# A nanobody against a bacteriocin immunity protein

The starting design is a nanobody set against a helical face of a bacteriocin immunity protein from Candidatus Roizmanbacteria. All structures and outcomes here are model predictions, not experimental findings.

Target: MSYLNNSKLIVGNVAMDLQRAASELYTNNDKLALVFLNHATKAINRSTDKELLKIYKKNIVKNLSYSNNEERIKISDKINTLSNILLTGLI

Starting nanobody: QVQLQESGGGLVQAGGSLRLSCTASGRTSSIIIMGWFRQAPGKDREFVAAIELEDGSSDNAGSVKGRFTISRDNAKNTVYLQMNSLKPEDTAVYYCAAYAYGPYNPFGISTYWGQGTQVTVSS

The two are predicted to dock like this:
């Protein structure tokens, strides 16, 4: 498949974006976190790998709405978990 | 690997406008997002705005929404912060930031900072 190497590059970049988004959310930089999260989503949507898209859409948080620090940290953890899932698939 | 040069700071009266510029040099093809932070005397550095270089999508801190606009000119490796309806509380040193993919997977996204440019808004 002509896109195999592109899919691995996309996954690596998306995982880095998600890791940064989680980190920025963890430290209360919500708007910057959203910028990285949106960048990751745009990058994954350019992939022709339908299984990758399915995994991403199943696990990605839909929004960064929370009412307290506990919820914020849980959302940050979910984003970081998706990053780890994607990186594990590359190994 | 990436150097950032800010310009455009200065003294301006409340209600006025100012445009900041930040030009990137070095390994600029790895930069994915650029943005602005500011730090007022005695306060922590705070996020102002960021822009994705590929498509120009952007977001702003709530405190500057509707007043500040970030934009980019990829041909010049430059981002701009247009600051309108300036208030004395906007007085700060403004720092450009660039976020780049590193050359190695273990390093993740690298952050580069400019030296800062002073903006002073008088009553």
């Amino acid at each position: 498949m002509s896109y195999l190497n592109n899919s691995k590059l996309i996954v690596g970049n998306v995982a880095m974006d998600l890791q940064r988004a989680a980190s920025e959310l963890y430290t209360n930089n919500d708007k910057l976190a959203l910028v990285f999260l949106n960048h990751a989503t745009k990058a994954i949507n350019r992939s022709t790998d339908k299984e990758l898209l399915k995994i991403y859409k199943k696990n990605i948080v839909k929004n960064l709405s929370y009412s307290n620090n506990e919820e914020r940290i849980k959302i940050s953890d979910k984003i970081n978990t998706l990053s780890n899932i994607l990186l594990t698939g590359l190994i | 690997q990436v150097q950032l040069q800010e310009s455009g700071g200065g003294l301006v009266q409340a209600g006025g406008s100012l445009r900041l510029s930040c030009t990137a040099s070095g390994r600029t093809s790895s930069i994915i997002i650029m943005g602005w932070f500011r730090q007022a005397p005695g306060k922590d550095r705070e996020f102002v705005a960021a822009i994705e270089l590929e498509d120009g999508s952007s977001d702003n801190a709530g405190s500057v929404k509707g007043r500040f606009t970030i934009s980019r000119d990829n041909a010049k490796n430059t981002v701009y912060l247009q600051m309108n309806s300036l208030k004395p509380e906007d007085t700060a040193v403004y720092y450009c930031a660039a976020y780049a993919y590193g050359p190695y997977n273990p390093f993740g996204i690298s952050t580069y900072w400019g030296q800062g440019t002073q903006v002073t808004v008088s009553s």

Numbering runs sequentially along each chain, without antibody conventions. The binder's Ile33, Phe37 and Phe47 cover a hydrophobic patch around the target's Leu32, Val35 and Phe36. Acidic residues in CDR2 pair with the target's Lys31, Lys42 and Arg46, while CDR3 lies across its Asn13, Met16, Asp17 and Arg20. Each trial mutates the binder and is compared with the baseline, the best design up to that point.

## Trial 1

Isoleucine 32 to glutamate in CDR1, with isoleucine 109 to leucine in CDR3, is predicted to strengthen binding. Glu32 keeps the packing against the target's His39 and adds a hydrogen bond, a natural pairing of carboxylate and imidazole. Leu109 retains contact with the target's Phe36 and a backbone hydrogen bond to Arg20, but stops packing against Met16 and Arg20. The new bond may explain the gain, though neither mutation is tested alone. Both enter the baseline.

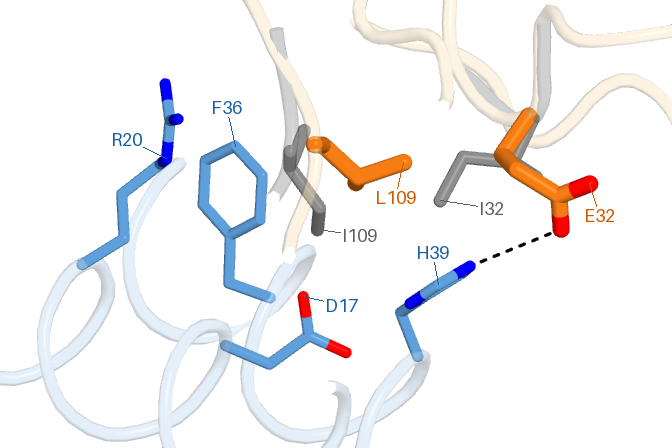
Isoleucine 32 to glutamate and isoleucine 109 to leucine near Arg20, Phe36 and His39, with the old binder overlaid on the new pose, old side chains gray, new ones orange and target residues blue. These views use one predicted model apiece and draw its polar contacts as dashes; the text counts only contacts that most of the models share.

## Trial 2

With aspartate 59 to glutamate in CDR2 and leucine 109 to tyrosine, predicted affinity is higher. The longer Glu59 preserves the salt bridge to the target's Lys31 and reaches Leu34 and Val35. Tyr109 keeps the contact with the target's Phe36 and both packs against and hydrogen-bonds to Arg20, as suits a polar aromatic beside arginine. The binder's Tyr101 also regains a hydrogen bond to the target's Asp17. This pair is carried forward.

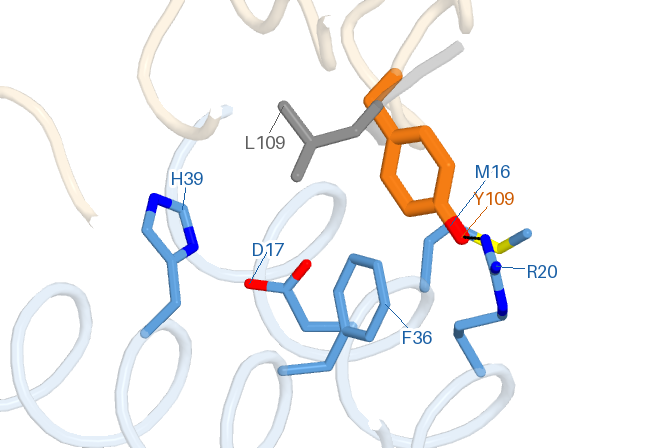
Leucine 109 to tyrosine beside the target's Met16, Arg20 and Phe36.

## Trial 3

Isoleucine 33 to proline in CDR1, with phenylalanine 107 to glutamine in CDR3, leaves the design far less likely to bind, by the model. No reliable pose emerges. Ile33 covers the target's Val35, Phe36 and His39, whereas Phe107 only grazes Met16. Proline, shorter and restrictive to the backbone, is the likelier cause. The baseline stands.

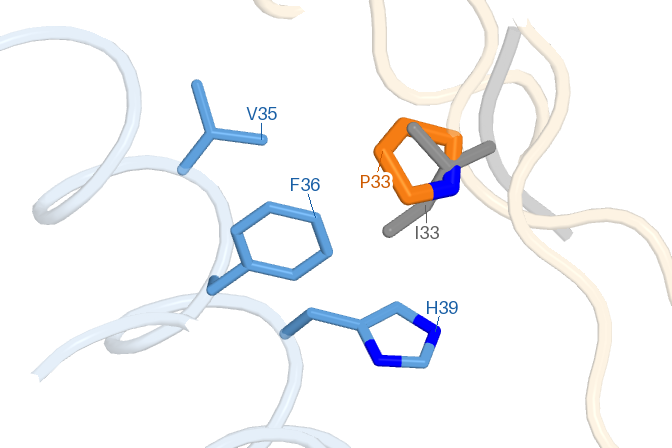
Isoleucine 33 to proline beside the target's Val35, Phe36 and His39.

## Trial 4

Changing tyrosine 101 to threonine and tyrosine 109 to serine is predicted to be harmless, though no improvement. Both small CDR3 residues only brush the target, giving up hydrogen bonds to its Asp17 and Arg20. However, the backbone at binder positions 100 and 110 now bonds to Arg20, and Tyr99 packs against it, which may compensate. The baseline keeps both tyrosines.

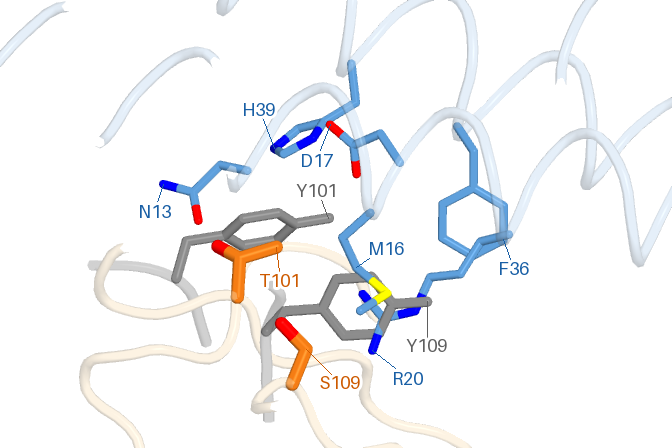
Tyrosine 101 to threonine and tyrosine 109 to serine near the target's Asp17, Arg20 and His39.

## Trial 5

For tyrosine 99 to tryptophan and proline 106 to glycine, both in CDR3, the predicted effect is strongly negative. Trp99 keeps the packing on the target's Phe36 and adds Leu32, while position 106 remains marginal to the interface. These contacts do not explain the drop, although glycine might loosen the loop. Neither mutation is kept.

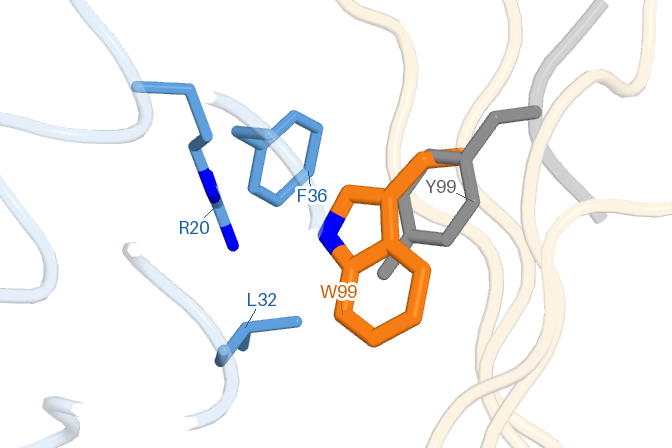
Tyrosine 99 to tryptophan near the target's Arg20, Leu32 and Phe36.

## Trial 6

Tyrosine 99 to arginine plus tyrosine 101 to aspartate is predicted to weaken binding greatly. The model cannot place this variant confidently. Arginine replaces a ring lying on the target's Phe36 and could bring positive charge near Arg20. Aspartate puts negative charge where tyrosine bonds to the target's Asp17. Either mismatch could matter, and both mutations are dropped.

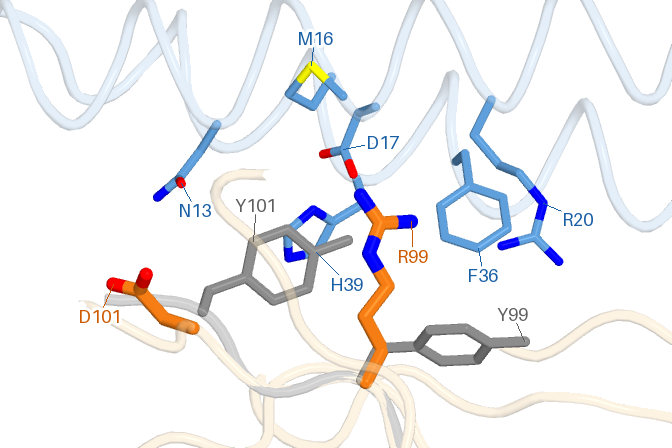
Tyrosine 99 to arginine and tyrosine 101 to aspartate, overlaid on the earlier pose near Asp17, Arg20 and Phe36.

## Trial 7

Glutamate 32 to serine, with glutamate 52 to arginine in CDR2, is predicted to be very harmful. No dependable pose is found. In the baseline, Glu32 bonds to the target's His39 and Glu52 forms a salt bridge with Lys42. Removing both acids and adding a cation probably sets the binder against this basic surface. The glutamates stay.

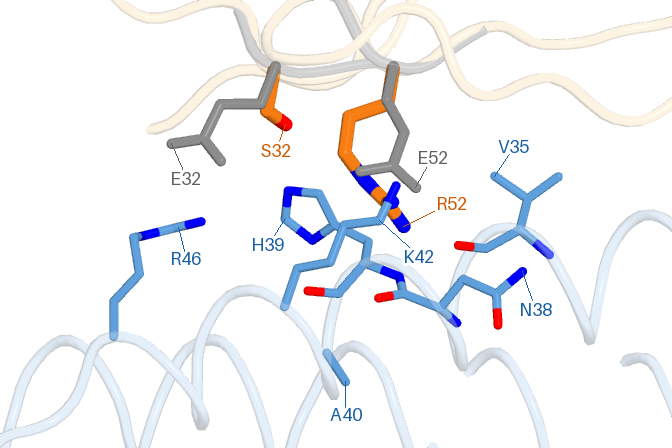
Glutamate 32 to serine and glutamate 52 to arginine, overlaid on the earlier pose near His39, Lys42 and Arg46.

## Trial 8

After tyrosine 101 to leucine and asparagine 105 to glycine in CDR3, predicted affinity is much lower. Leu101 still meets the target's Asn13 but loses Asp17 and His39, and position 105 loses its faint contact with Asn13. The binder's Tyr109 also loses its hydrogen bond to the target's Arg20. Unlike in trial 4, no new bonds appear, which may account for the difference. The baseline is unchanged.

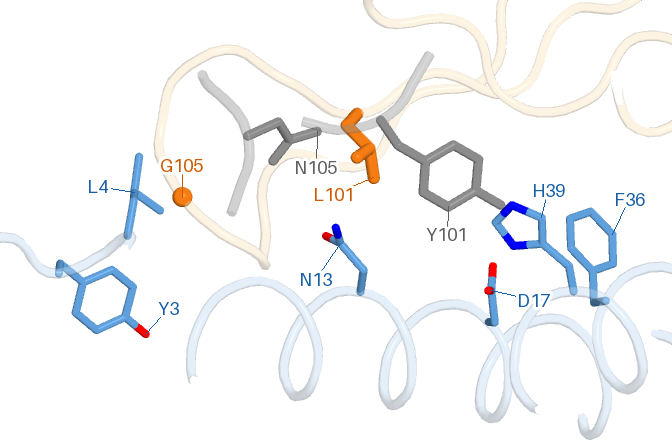
Tyrosine 101 to leucine and asparagine 105 to glycine near the target's Asn13, Asp17 and His39.

## Trial 9

Combining tyrosine 99 to isoleucine with tyrosine 109 to methionine makes binding far less likely, by the model. The pose becomes uncertain. Both baseline rings pack on the target's Phe36, and Tyr109 also bonds to Arg20. Since other designs tolerate nonaromatic residues at 109, suspicion leans toward position 99. The variant is set aside.

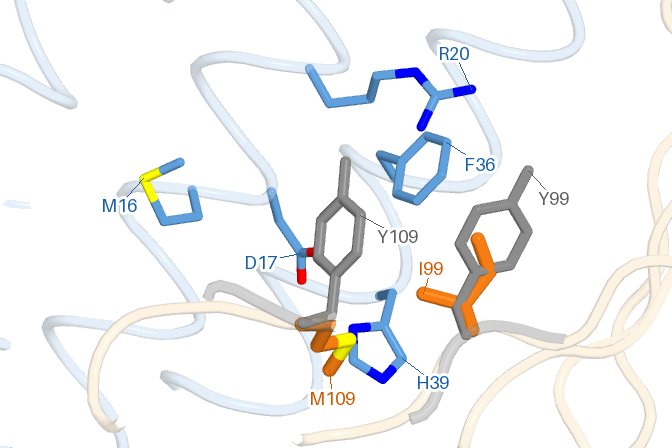
Tyrosine 99 to isoleucine and tyrosine 109 to methionine, overlaid on the earlier pose near Arg20 and Phe36.

## Trial 10

The predicted effect of tyrosine 101 to glutamate with proline 106 to methionine is sharply negative. There is no trustworthy pose to inspect. An acid again replaces the partner of the target's Asp17, inviting repulsion, and losing Pro106, which only skims the target's Gly12, may reshape the loop. The baseline holds.

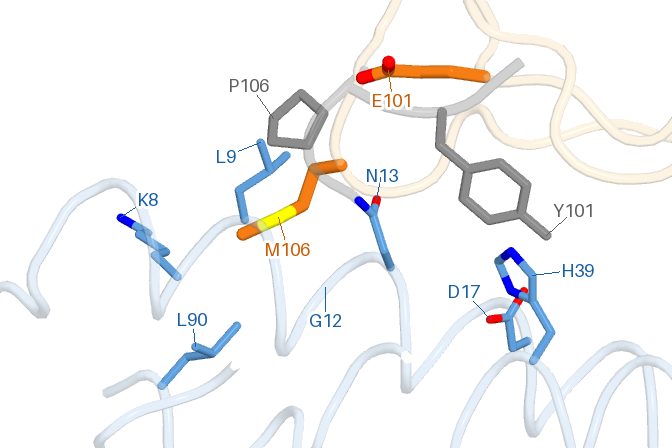
Tyrosine 101 to glutamate and proline 106 to methionine near the target's Gly12, Asn13 and Asp17.

## Trial 11

Serine 57 to aspartate in CDR2, alongside tyrosine 101 to glutamine, is predicted to weaken binding severely. The binder has no settled placement. Ser57 hydrogen-bonds to the target's Lys42, which aspartate might suit, but binder residues Glu52 and Asp55 already pair with that lysine. Crowded acids or the lost ring at 101 could be responsible. Neither change survives.

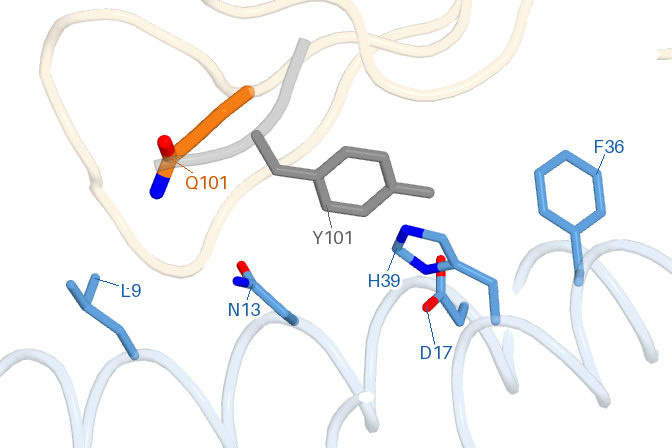
Tyrosine 101 to glutamine near the target's Asn13, Asp17 and His39.

## Trial 12

With tyrosine 101 to valine and phenylalanine 107 to isoleucine, predicted affinity is lower. Val101 packs on the target's Met16 instead of Asn13, Asp17 and His39, and Ile107 merely brushes Gln19. The binder's Tyr109 switches its hydrogen bond from the target's Arg20 to Asp17, a rearrangement that seems to compensate only partly. The baseline remains.

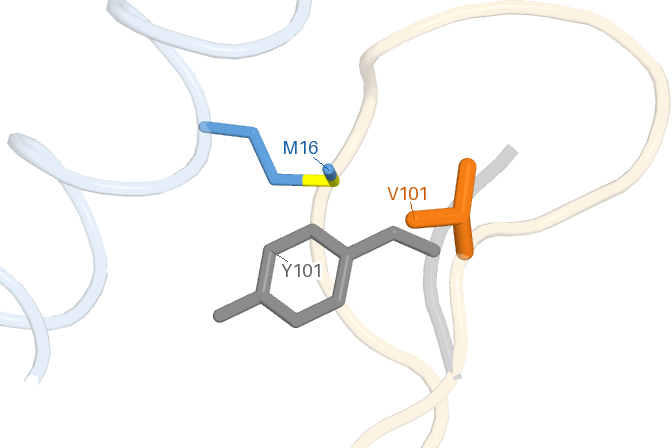
Tyrosine 101 to valine beside the target's Met16, with the old binder overlaid on the new pose.

## Trial 13

Isoleucine 33 to proline, this time with tyrosine 101 to tryptophan, is predicted to be very harmful. No convincing pose results. Proline again removes the side chain covering the target's Val35 and Phe36, so little can be concluded about tryptophan, which is bulkier than tyrosine and lacks the hydroxyl available to Asp17. Both are discarded.

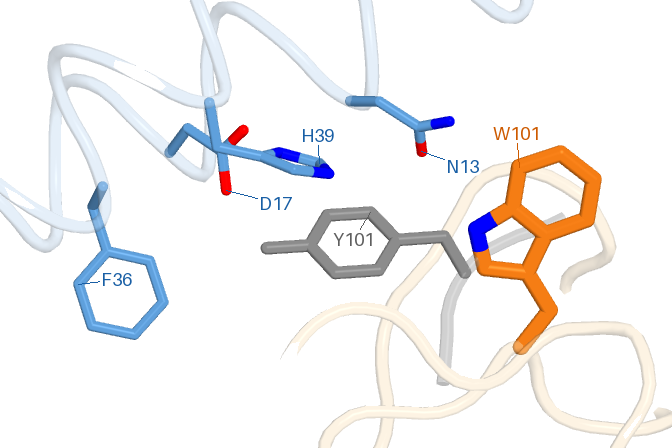
Tyrosine 101 to tryptophan, overlaid on the earlier pose near Asn13, Asp17 and His39.

## Trial 14

Alanine 100 to glycine and phenylalanine 107 to tyrosine, both in CDR3, are together predicted to be helpful. Ala100 has no lasting target contact, but Gly100 forms a backbone hydrogen bond to the target's Arg20, perhaps through glycine's conformational freedom. The binder's Tyr99 and Tyr101 also engage Arg20, while the Tyr109 side chain leaves it and reaches Gly12. Tyr107 makes no persistent contact, though it could act indirectly. Both mutations join the baseline.

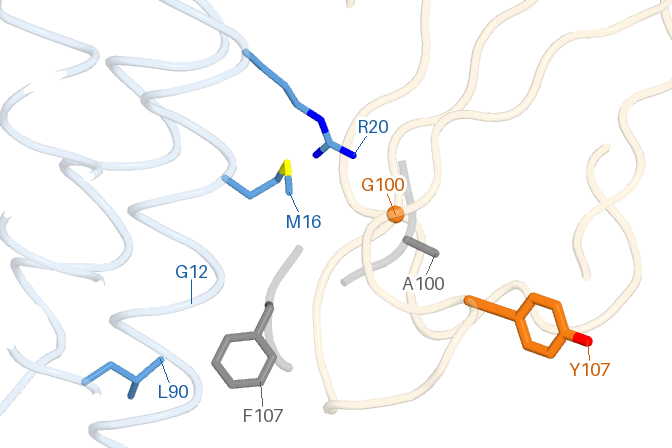
Alanine 100 to glycine and phenylalanine 107 to tyrosine near the target's Gly12, Met16 and Arg20.

## Trial 15

Pairing isoleucine 33 to proline with tyrosine 104 to aspartate in CDR3 gives much lower predicted affinity. The model finds no reliable arrangement. Besides Ile33, the variant sacrifices a tyrosine that packs against the target's Lys8 and Leu9 and hydrogen-bonds to their backbone, a reach aspartate probably cannot match. The baseline is retained.

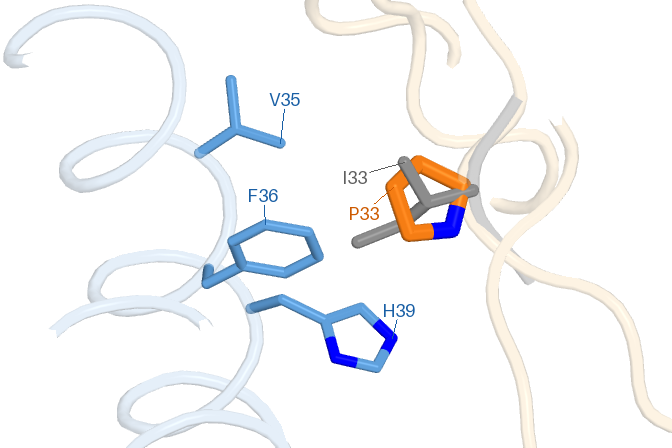
Isoleucine 33 to proline, overlaid on the earlier pose near Val35, Phe36 and His39.

## Trial 16

Isoleucine 33 to valine with tyrosine 104 to isoleucine is predicted to weaken binding greatly. The shorter Val33 holds the target's Val35 and Phe36 but loses His39. Ile104 has no hydroxyl and only grazes the target's Leu9. Hydrogen bonds from binder residues Gly100 and Tyr101 to Arg20, and from Gly102 to Asn13, also vanish, suggesting that CDR3 shifts. Neither mutation is adopted.

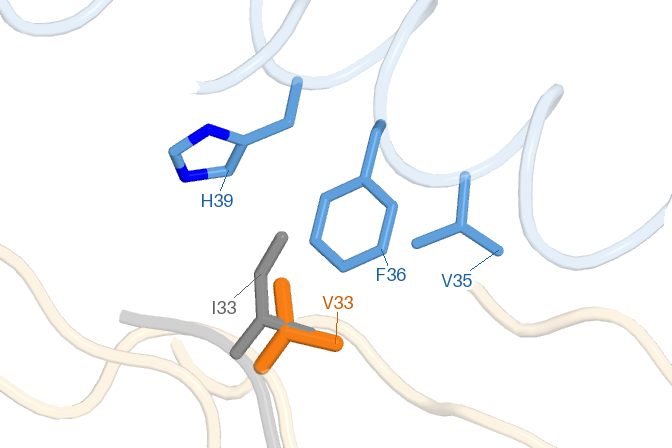
Isoleucine 33 to valine beside the target's Val35, Phe36 and His39.

## What the predictions favor

The best design comes from trial 14. It carries Glu32, Glu59, Gly100, Tyr107 and Tyr109, has a confidently modelled interface, and is far more likely to bind than the start, by the model.

Final nanobody: QVQLQESGGGLVQAGGSLRLSCTASGRTSSIEIMGWFRQAPGKDREFVAAIELEDGSSENAGSVKGRFTISRDNAKNTVYLQMNSLKPEDTAVYYCAAYGYGPYNPYGYSTYWGQGTQVTVSS

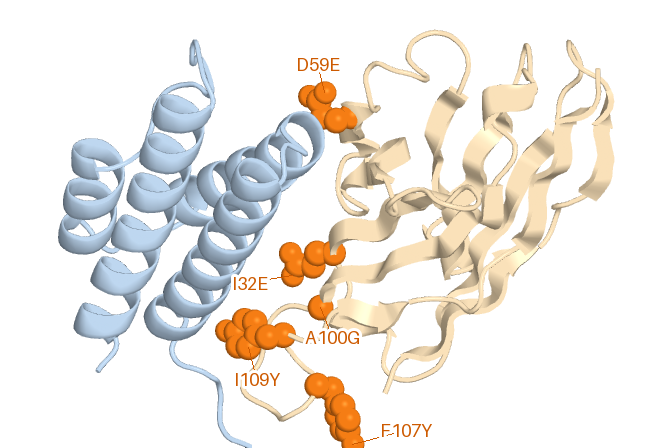
The final complex, with the target pale blue, the binder pale orange and side chains that differ from the start as orange spheres.

The predictions favor a hydrophobic center, with binder residues Ile33, Phe37, Phe47 and Tyr99 covering the target's Leu32, Val35 and Phe36. Beside it, they favor acids at binder positions 32, 52, 54, 55 and 59, facing the target's His39, Lys42, Arg46 and Lys31, and a small hydrogen-bonding residue at 57.

In CDR3, they favor backbone hydrogen bonds to the target's Arg20, including one from Gly100, and a tyrosine at 104 reaching Lys8 and Leu9. Tyrosine at 101 suits the target's Asp17, although threonine is tolerated alongside Ser109, and position 109 accepts several side chains.

Because mutations come in pairs, the cautions are inferences. The predictions argue against proline or a shorter side chain at 33, positive charge at 52, acids at 101, and replacing Tyr99, Tyr104 or Pro106.